# Fitting a nanobody to general secretion pathway protein I

The surface we were covering joined a helix, neighbouring strands and nearby loops, with charged and polar groups scattered among hydrophobic ones. It belonged to general secretion pathway protein I from Yersinia aldovae, possibly just one domain of it.

The target: MYVVNEQLIMVRNLDKKMICYWGADNILTEMKINGVRQSGEWLKGRESMANRQWYWQSKEAISHNEKIGIIIIEVREYEGDVPPCSSLMGYRVIDG

The starting nanobody: EVQLQASGGGLVQAGGSLRLSCAASGRTSNVLNMAWFRQAPGKEREFVTAITWLRNRLSYTDSVKGRFTISRDNAKNTVYLEMNSLKPEDTAVYYCATAKEYFRDEVSNEELYDYWGQGTQVTVSS

The two are predicted to dock like this:
């Protein structure tokens, strides 16, 4: 049996982007709630989503007046991918 | 580098309770996943429970559900294991462990844990 896969491939690619975005958004939300200590280092982790391993990293940069933390999240299907599958930026109030 | 100190073990009668502590020191900003494993004499080390930093997600092996509770005190960088309704089969050396990377899945996979405490003996008499 032969199946023409162009539409399935396009749906699968959209699913990958959605998974990456939801993963990044979920991690960003957790970082806003818990806070990540400023160190200048990437905090790395892995996440199983849709029966596959995904790789994320997060970094926080503190504003000059130390009142706002800028959080960057990157999610990759494979370690070392350039560009990442998803990249999100958010912020949190540090003294709030 | 992280150092883990497990304590609180001892001898207790069946049906009794114990509270284990695992204190982390060193580069504790990397302590995101904490787990307890145990090893009975002559058996392989097995997963007991885990807690993750983000969301405080808890996982328990089936044989301890309802009897053991893991919790965390972030100010002290310490994880606790409250063990109630203890049975002789809970007798083991209990080890705490942590990882350099955060993960929510495969928390029972001991290969993902990079730092291990020395263990504390729990003995449950009948």
């Amino acid at each position: 049996m032969y199946v023409v896969n162009e539409q399935l491939i396009m749906v699968r690619n959209l699913d990958k982007k959605m998974i990456c975005y939801w993963g990044a958004d979920n991690i960003l939300t957790e970082m806003k709630i818990n806070g990540v200590r400023q160190s200048g280092e990437w905090l790395k982790g892995r996440e199983s989503m849709a029966n596959r391993q995904w790789y994320w990293q997060s970094k926080e940069a503190i504003s000059h007046n130390e009142k706002i933390g800028i959080i960057i999240i990157e999610v990759r299907e494979y370690e070392g991918d350039v560009p990442p599958c998803s990249s999100l930026m958010g912020y949190r109030v540090i003294d709030g | 580098e992280v150092q883990l100190q497990a304590s609180g073990g001892g001898l207790v009668q069946a049906g009794g309770s114990l509270r284990l502590s695992c204190a982390a020191s060193g580069r504790t900003s990397n302590v995101l996943n904490m787990a307890w494993f145990r090893q009975a004499p002559g058996k392989e080390r097995e997963f007991v429970t885990a807690i993750t930093w983000l969301r405080n997600r808890l996982s328990y092996t089936d044989s301890v559900k309802g009897r053991f509770t893991i919790s965390r005190d972030n100010a002290k960088n310490t994880v606790y294991l409250e063990m109630n309704s203890l049975k002789p089969e809970d007798t083991a050396v209990y080890y705490c462990a942590t990882a350099k990377e955060y993960f929510r899945d495969e928390v029972s996979n001991e290969e993902l844990y990079d730092y291990w405490g020395q263990g504390t003996q729990v003995t449950v008499s009948s």

Everything I say about structures and binding comes from computed predictions, with nothing measured. Numbering runs sequentially along each chain, without an antibody scheme. Each trial made substitutions in the nanobody's binding loops, the CDRs, and was compared with the working design, the best so far. The starting nanobody had no reliable pose, so its contacts were unknown.

## Trial 1: N30I

We began in CDR1, replacing polar N30 with a branched hydrophobic residue. In our computational screen, N30I was predicted to leave binding about unchanged. The pose remained uncertain, and we kept asparagine.

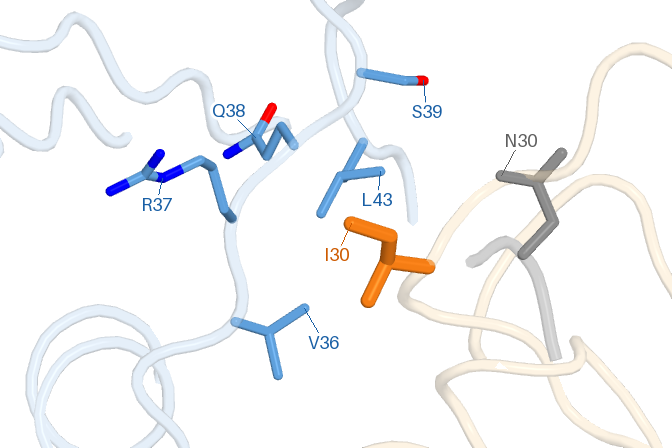
N30I with target V36, R37 and L43; in the close-ups, old side chains are gray, new ones orange and target residues blue. Throughout, dashed lines are the polar contacts of just the one model drawn; the discussion ignores those that don't recur across predictions.

## Trial 2: L32V and L54M

Next, L32 in CDR1 became smaller and L54 in CDR2 more flexible. Under L32V and L54M, predicted binding was essentially unaffected. Both positions stayed hydrophobic, which may explain the tolerance, but no clear pose emerged and the leucines stayed.

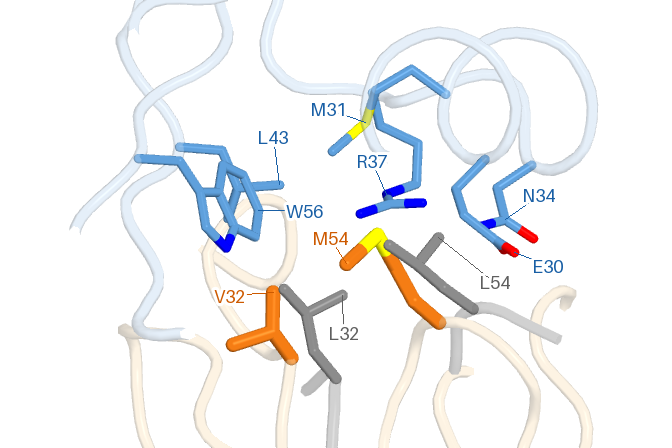
L32V and L54M with target E30, M31, L43 and W56.

## Trial 3: L54K

This substitution put a positive charge into CDR2. With L54K in place, the modelled nanobody engaged the target less well than the working design. Perhaps the position preferred an uncharged side chain, though there was no dependable pose to check.

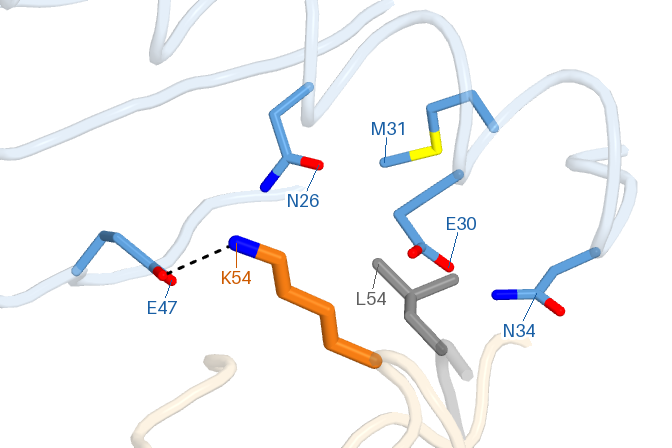
L54K with target E30, M31 and N34.

## Trial 4: L32Y

Back in CDR1, leucine gave way to an aromatic ring. The computed result for L32Y was weaker binding. The placement was still unresolved, but since valine had been tolerated in a pair, I suspected tyrosine's bulk.

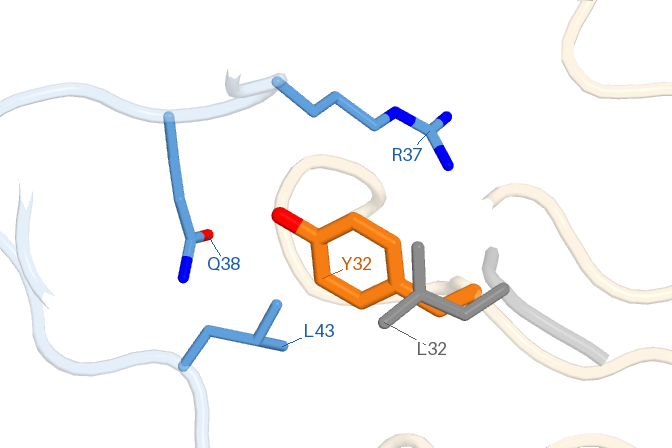
L32Y with target R37, Q38 and L43.

## Trial 5: E106L

In CDR3, acidic E106 became hydrophobic. According to the prediction, the E106L variant bound worse than the working design. No trustworthy contacts were available to explain why.

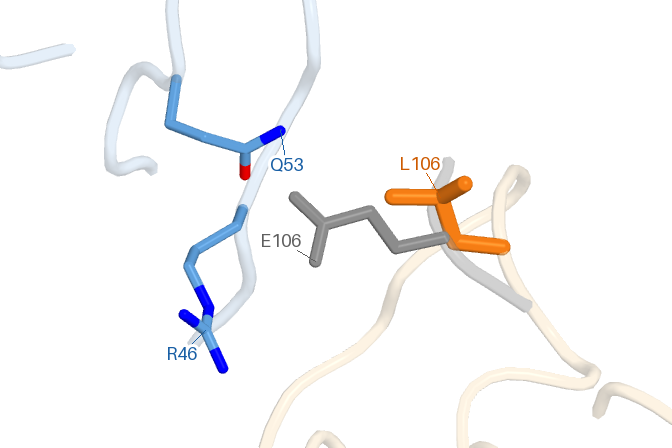
E106L with target R46 and Q53.

## Trial 6: L54I and D105F

Here L54 in CDR2 became its isomer, while D105 in CDR3 traded charge for a ring. As I read the prediction, the pair was a loss for binding. The pose stayed unsettled, and I could blame neither substitution alone.

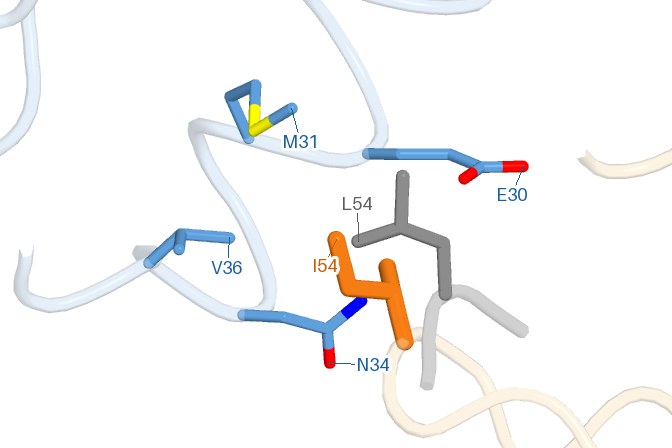
L54I with target E30, M31, N34 and V36.

## Trial 7: R27L

We then removed a positive charge from CDR1. Our screen predicted that R27L would leave binding much as it was. The arginine seemed dispensable, but the pose was no clearer and we kept the starting sequence.

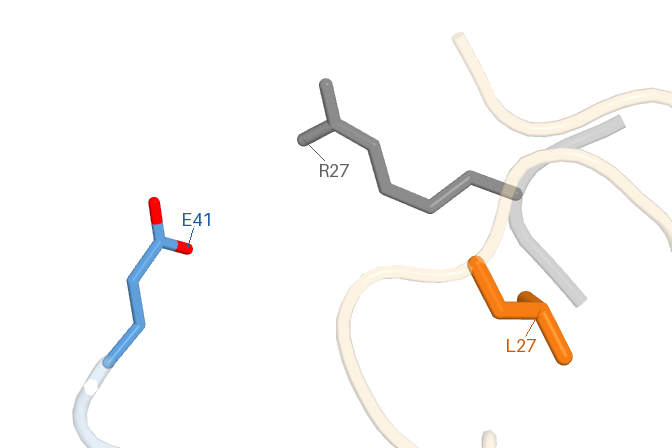
R27L with target E41.

## Trial 8: Y102R and F103Y

Two adjacent CDR3 aromatics changed, one becoming a cation and the other gaining a hydroxyl. Under Y102R and F103Y, computed binding was worse. Losing the ring at 102 might have mattered, but the substitutions came together and gave no firm pose.

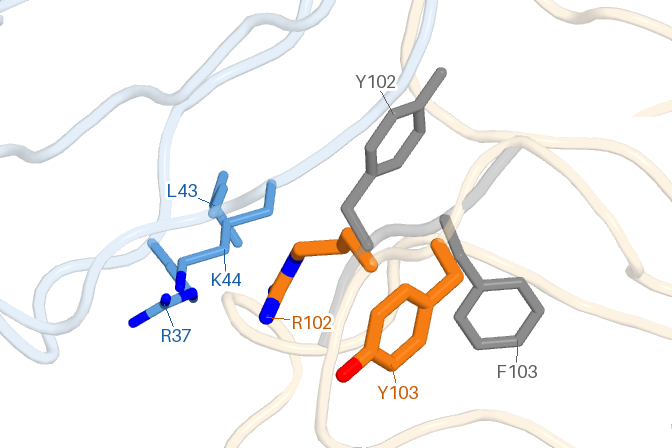
Y102R and F103Y with target R37, L43 and K44, the old binder laid onto the new pose.

## Trial 9: R55N

In CDR2, long, charged R55 became a short, neutral amide. With R55N in place, the target was predicted to be engaged about as well as before. The nanobody still lacked a convincing placement, and arginine stayed.

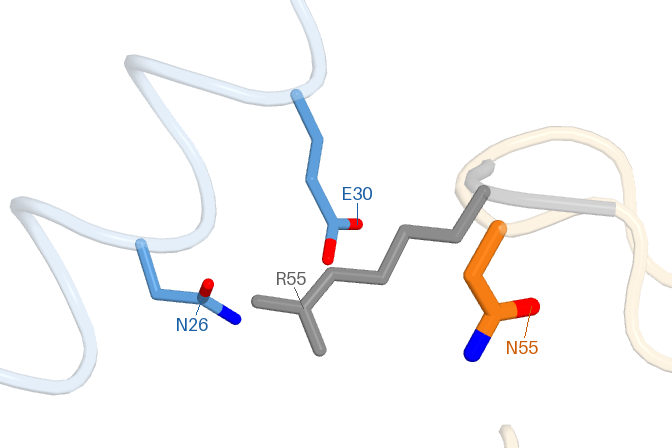
R55N with target N26 and E30.

## Trial 10: E106G

This time E106 in CDR3 lost its side chain altogether. For E106G, we computed roughly unaltered binding and did not adopt it. The glycine made no lasting target contact. Apparently the charge was unnecessary, so the earlier trouble probably came from leucine itself.

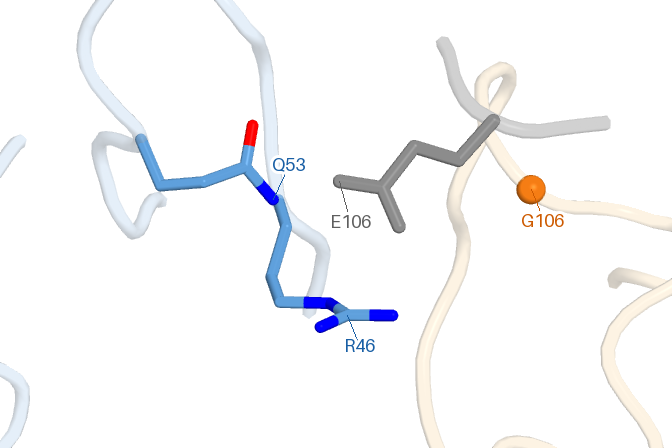
E106G with target R46 and Q53.

## Trial 11: Y102P

Proline replaced Y102 in CDR3. The prediction had the Y102P variant binding worse than the working design, again without a secure pose. Both variants lacking this tyrosine had fared worse, hinting that its ring mattered; proline also removed a backbone hydrogen-bond donor.

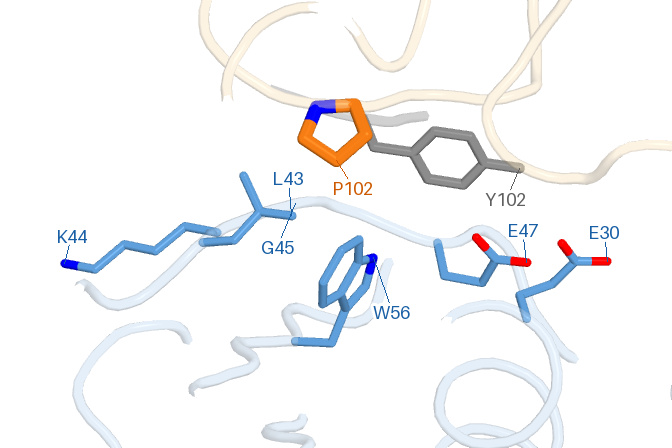
Y102P with target K44, G45 and W56.

## Trial 12: T52N

In CDR2, branched T52 became asparagine. The way I saw it, T52N was a predicted gain for binding, and it entered the working design. We now had a pose worth interpreting, although N52 itself held no consistent contact with the target. Its effect was presumably indirect, perhaps through the shape of the loop.

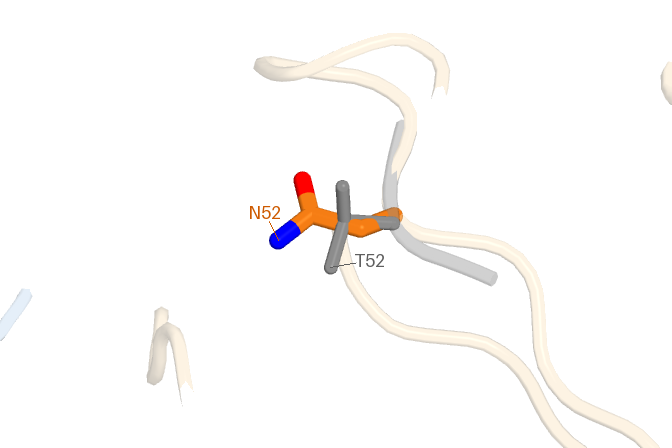
T52N, with no target residue close enough to draw.

## Trial 13: A99P

A99 in CDR3, which had no stable target contact, became proline. In the screen, A99P was predicted to weaken binding, and we kept alanine. The pose became uncertain again, possibly because proline restricted the backbone at the base of the loop.

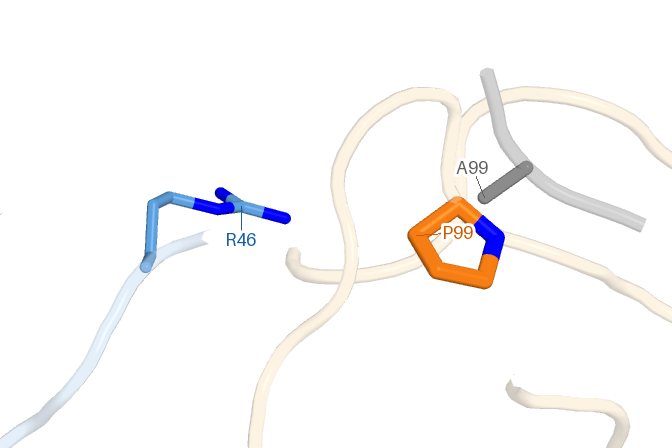
A99P with target R46.

## Trial 14: R55S

Now serine replaced R55 in CDR2. The arginine had been hydrogen bonding to target N26 and forming salt bridges with target E30 and E47. Under R55S, predicted binding was far better, and we carried it forward.

The serine only grazed target E30 and N34, but its neighbours rearranged. Binder N56 gained a hydrogen bond to target N34, and binder R104 gained a salt bridge with target E30 while losing its hydrogen bond to the target S48 backbone. Binder W53 and L54 stopped packing against target V36 and W56, respectively.

My inference was that a small residue let the loops settle and left the acidic patch to R104. Removing the charge alone had not helped in R55N, so serine's size, or the presence of N52, may have mattered too.

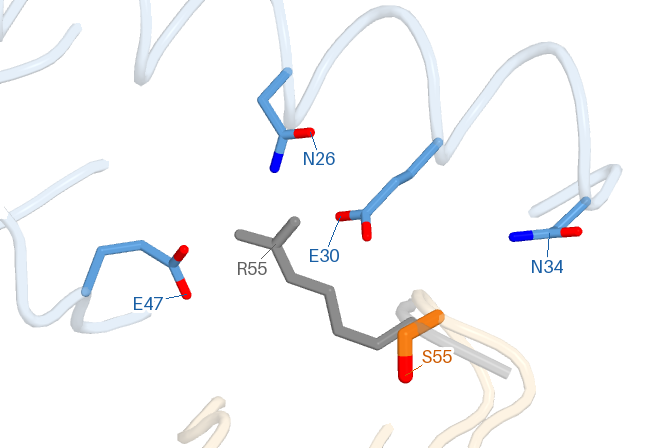
R55S with target N26, E30, N34 and E47.

## Trial 15: V31P and W53N

V31 in CDR1, with no persistent target contact, became proline, while W53 in CDR2, which just brushed target N34 and V36, became asparagine. With both in place, the modelled nanobody engaged the target better, and this became the working design.

P31 made no regular contact either, and N53 brushed the same residues. Binder N30, however, gained a hydrogen bond to the target R37 backbone and stopped packing against target L43, while binder S29 lost its hydrogen bond to target S39. CDR1 seemed to have shifted, though I could not credit either substitution separately.

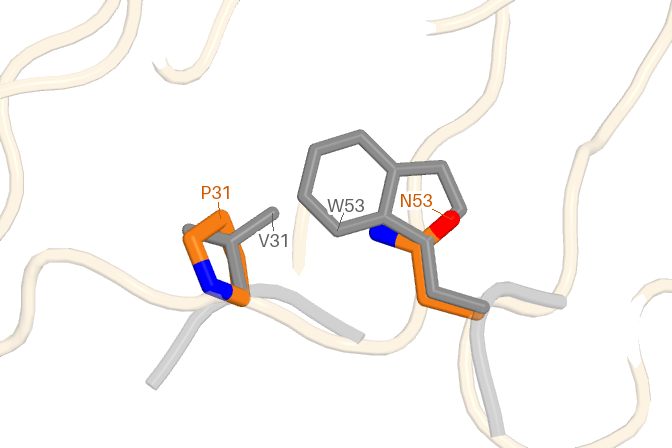
V31P and W53N, with no target residue close enough to draw.

## Trial 16: S108G

S108 in CDR3, without a sustained target contact, became glycine. Computed binding for S108G was about the same, so serine stayed. Glycine formed no lasting contact either, suggesting that this side chain contributed little.

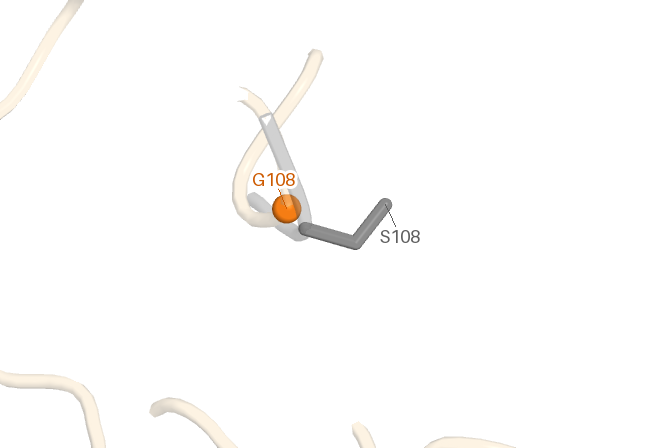
S108G, with no target residue close enough to draw.

## Trial 17: N30E and S55Q

Binder N30 in CDR1, hydrogen bonded to the target R37 backbone, became glutamate. S55 in CDR2, lightly touching target E30 and N34, became glutamine. According to the prediction, this variant bound far worse, and we dropped it.

The glutamate lost that hydrogen bond and merely skimmed target V36 and R37. The glutamine kept serine's faint contacts, but binder N56 lost its hydrogen bond to target N34. New hydrogen bonds from binder S29 to target S39, and packing of binder L32 against target V36, evidently did not compensate. Either longer side chain could have disturbed the fit.

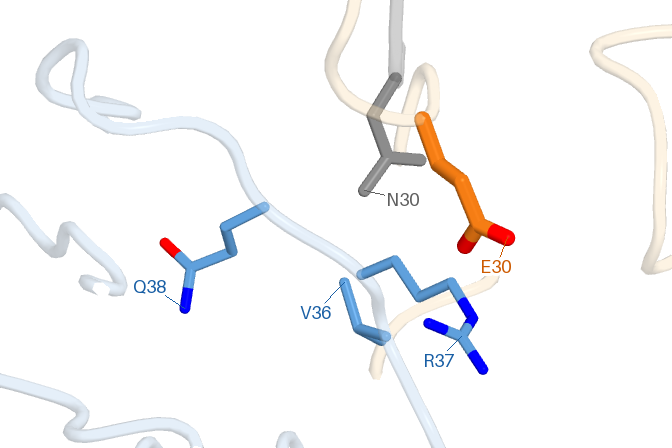
N30E with target V36, R37 and Q38.

## What this target wants

The best design came from trial 15 and carried V31P, T52N, W53N and R55S. It was predicted to bind far better than the start, with moderate confidence in its interface.

Its sequence: EVQLQASGGGLVQAGGSLRLSCAASGRTSNPLNMAWFRQAPGKEREFVTAINNLSNRLSYTDSVKGRFTISRDNAKNTVYLEMNSLKPEDTAVYYCATAKEYFRDEVSNEELYDYWGQGTQVTVSS

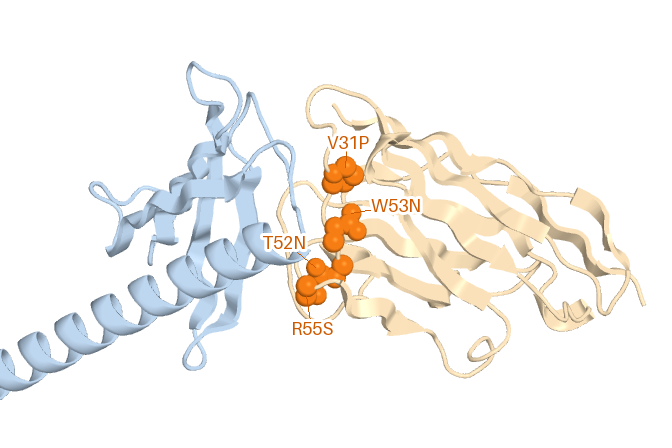
The final complex, with the target pale blue, the binder pale orange and side chains that differ from the start as orange spheres.

Along the target's helix, the predictions favored leucine at binder 54, packing against target E30 and M31 with a backbone hydrogen bond to N34, and an amide at binder 56, also bonding to N34. One well-placed cation, binder R104, bridged target E30 and E47.

Along the strands, they favored an aromatic at binder 102, packing against target W56 and pairing its backbone with K44 and R46, and a modest hydrophobic residue at 32 against target L43. Binder E101 rested against target K44, though near the like charge of E79. Asparagine at binder 30 held the target R37 backbone.

The favored substitutions themselves hardly touched the target: asparagine at 52, a small serine at 55, and proline at 31 together with asparagine at 53. The predictions argued against lysine at 54, tyrosine at 32, leucine at 106, proline at 99 or 102, and lengthening 30 and 55 together.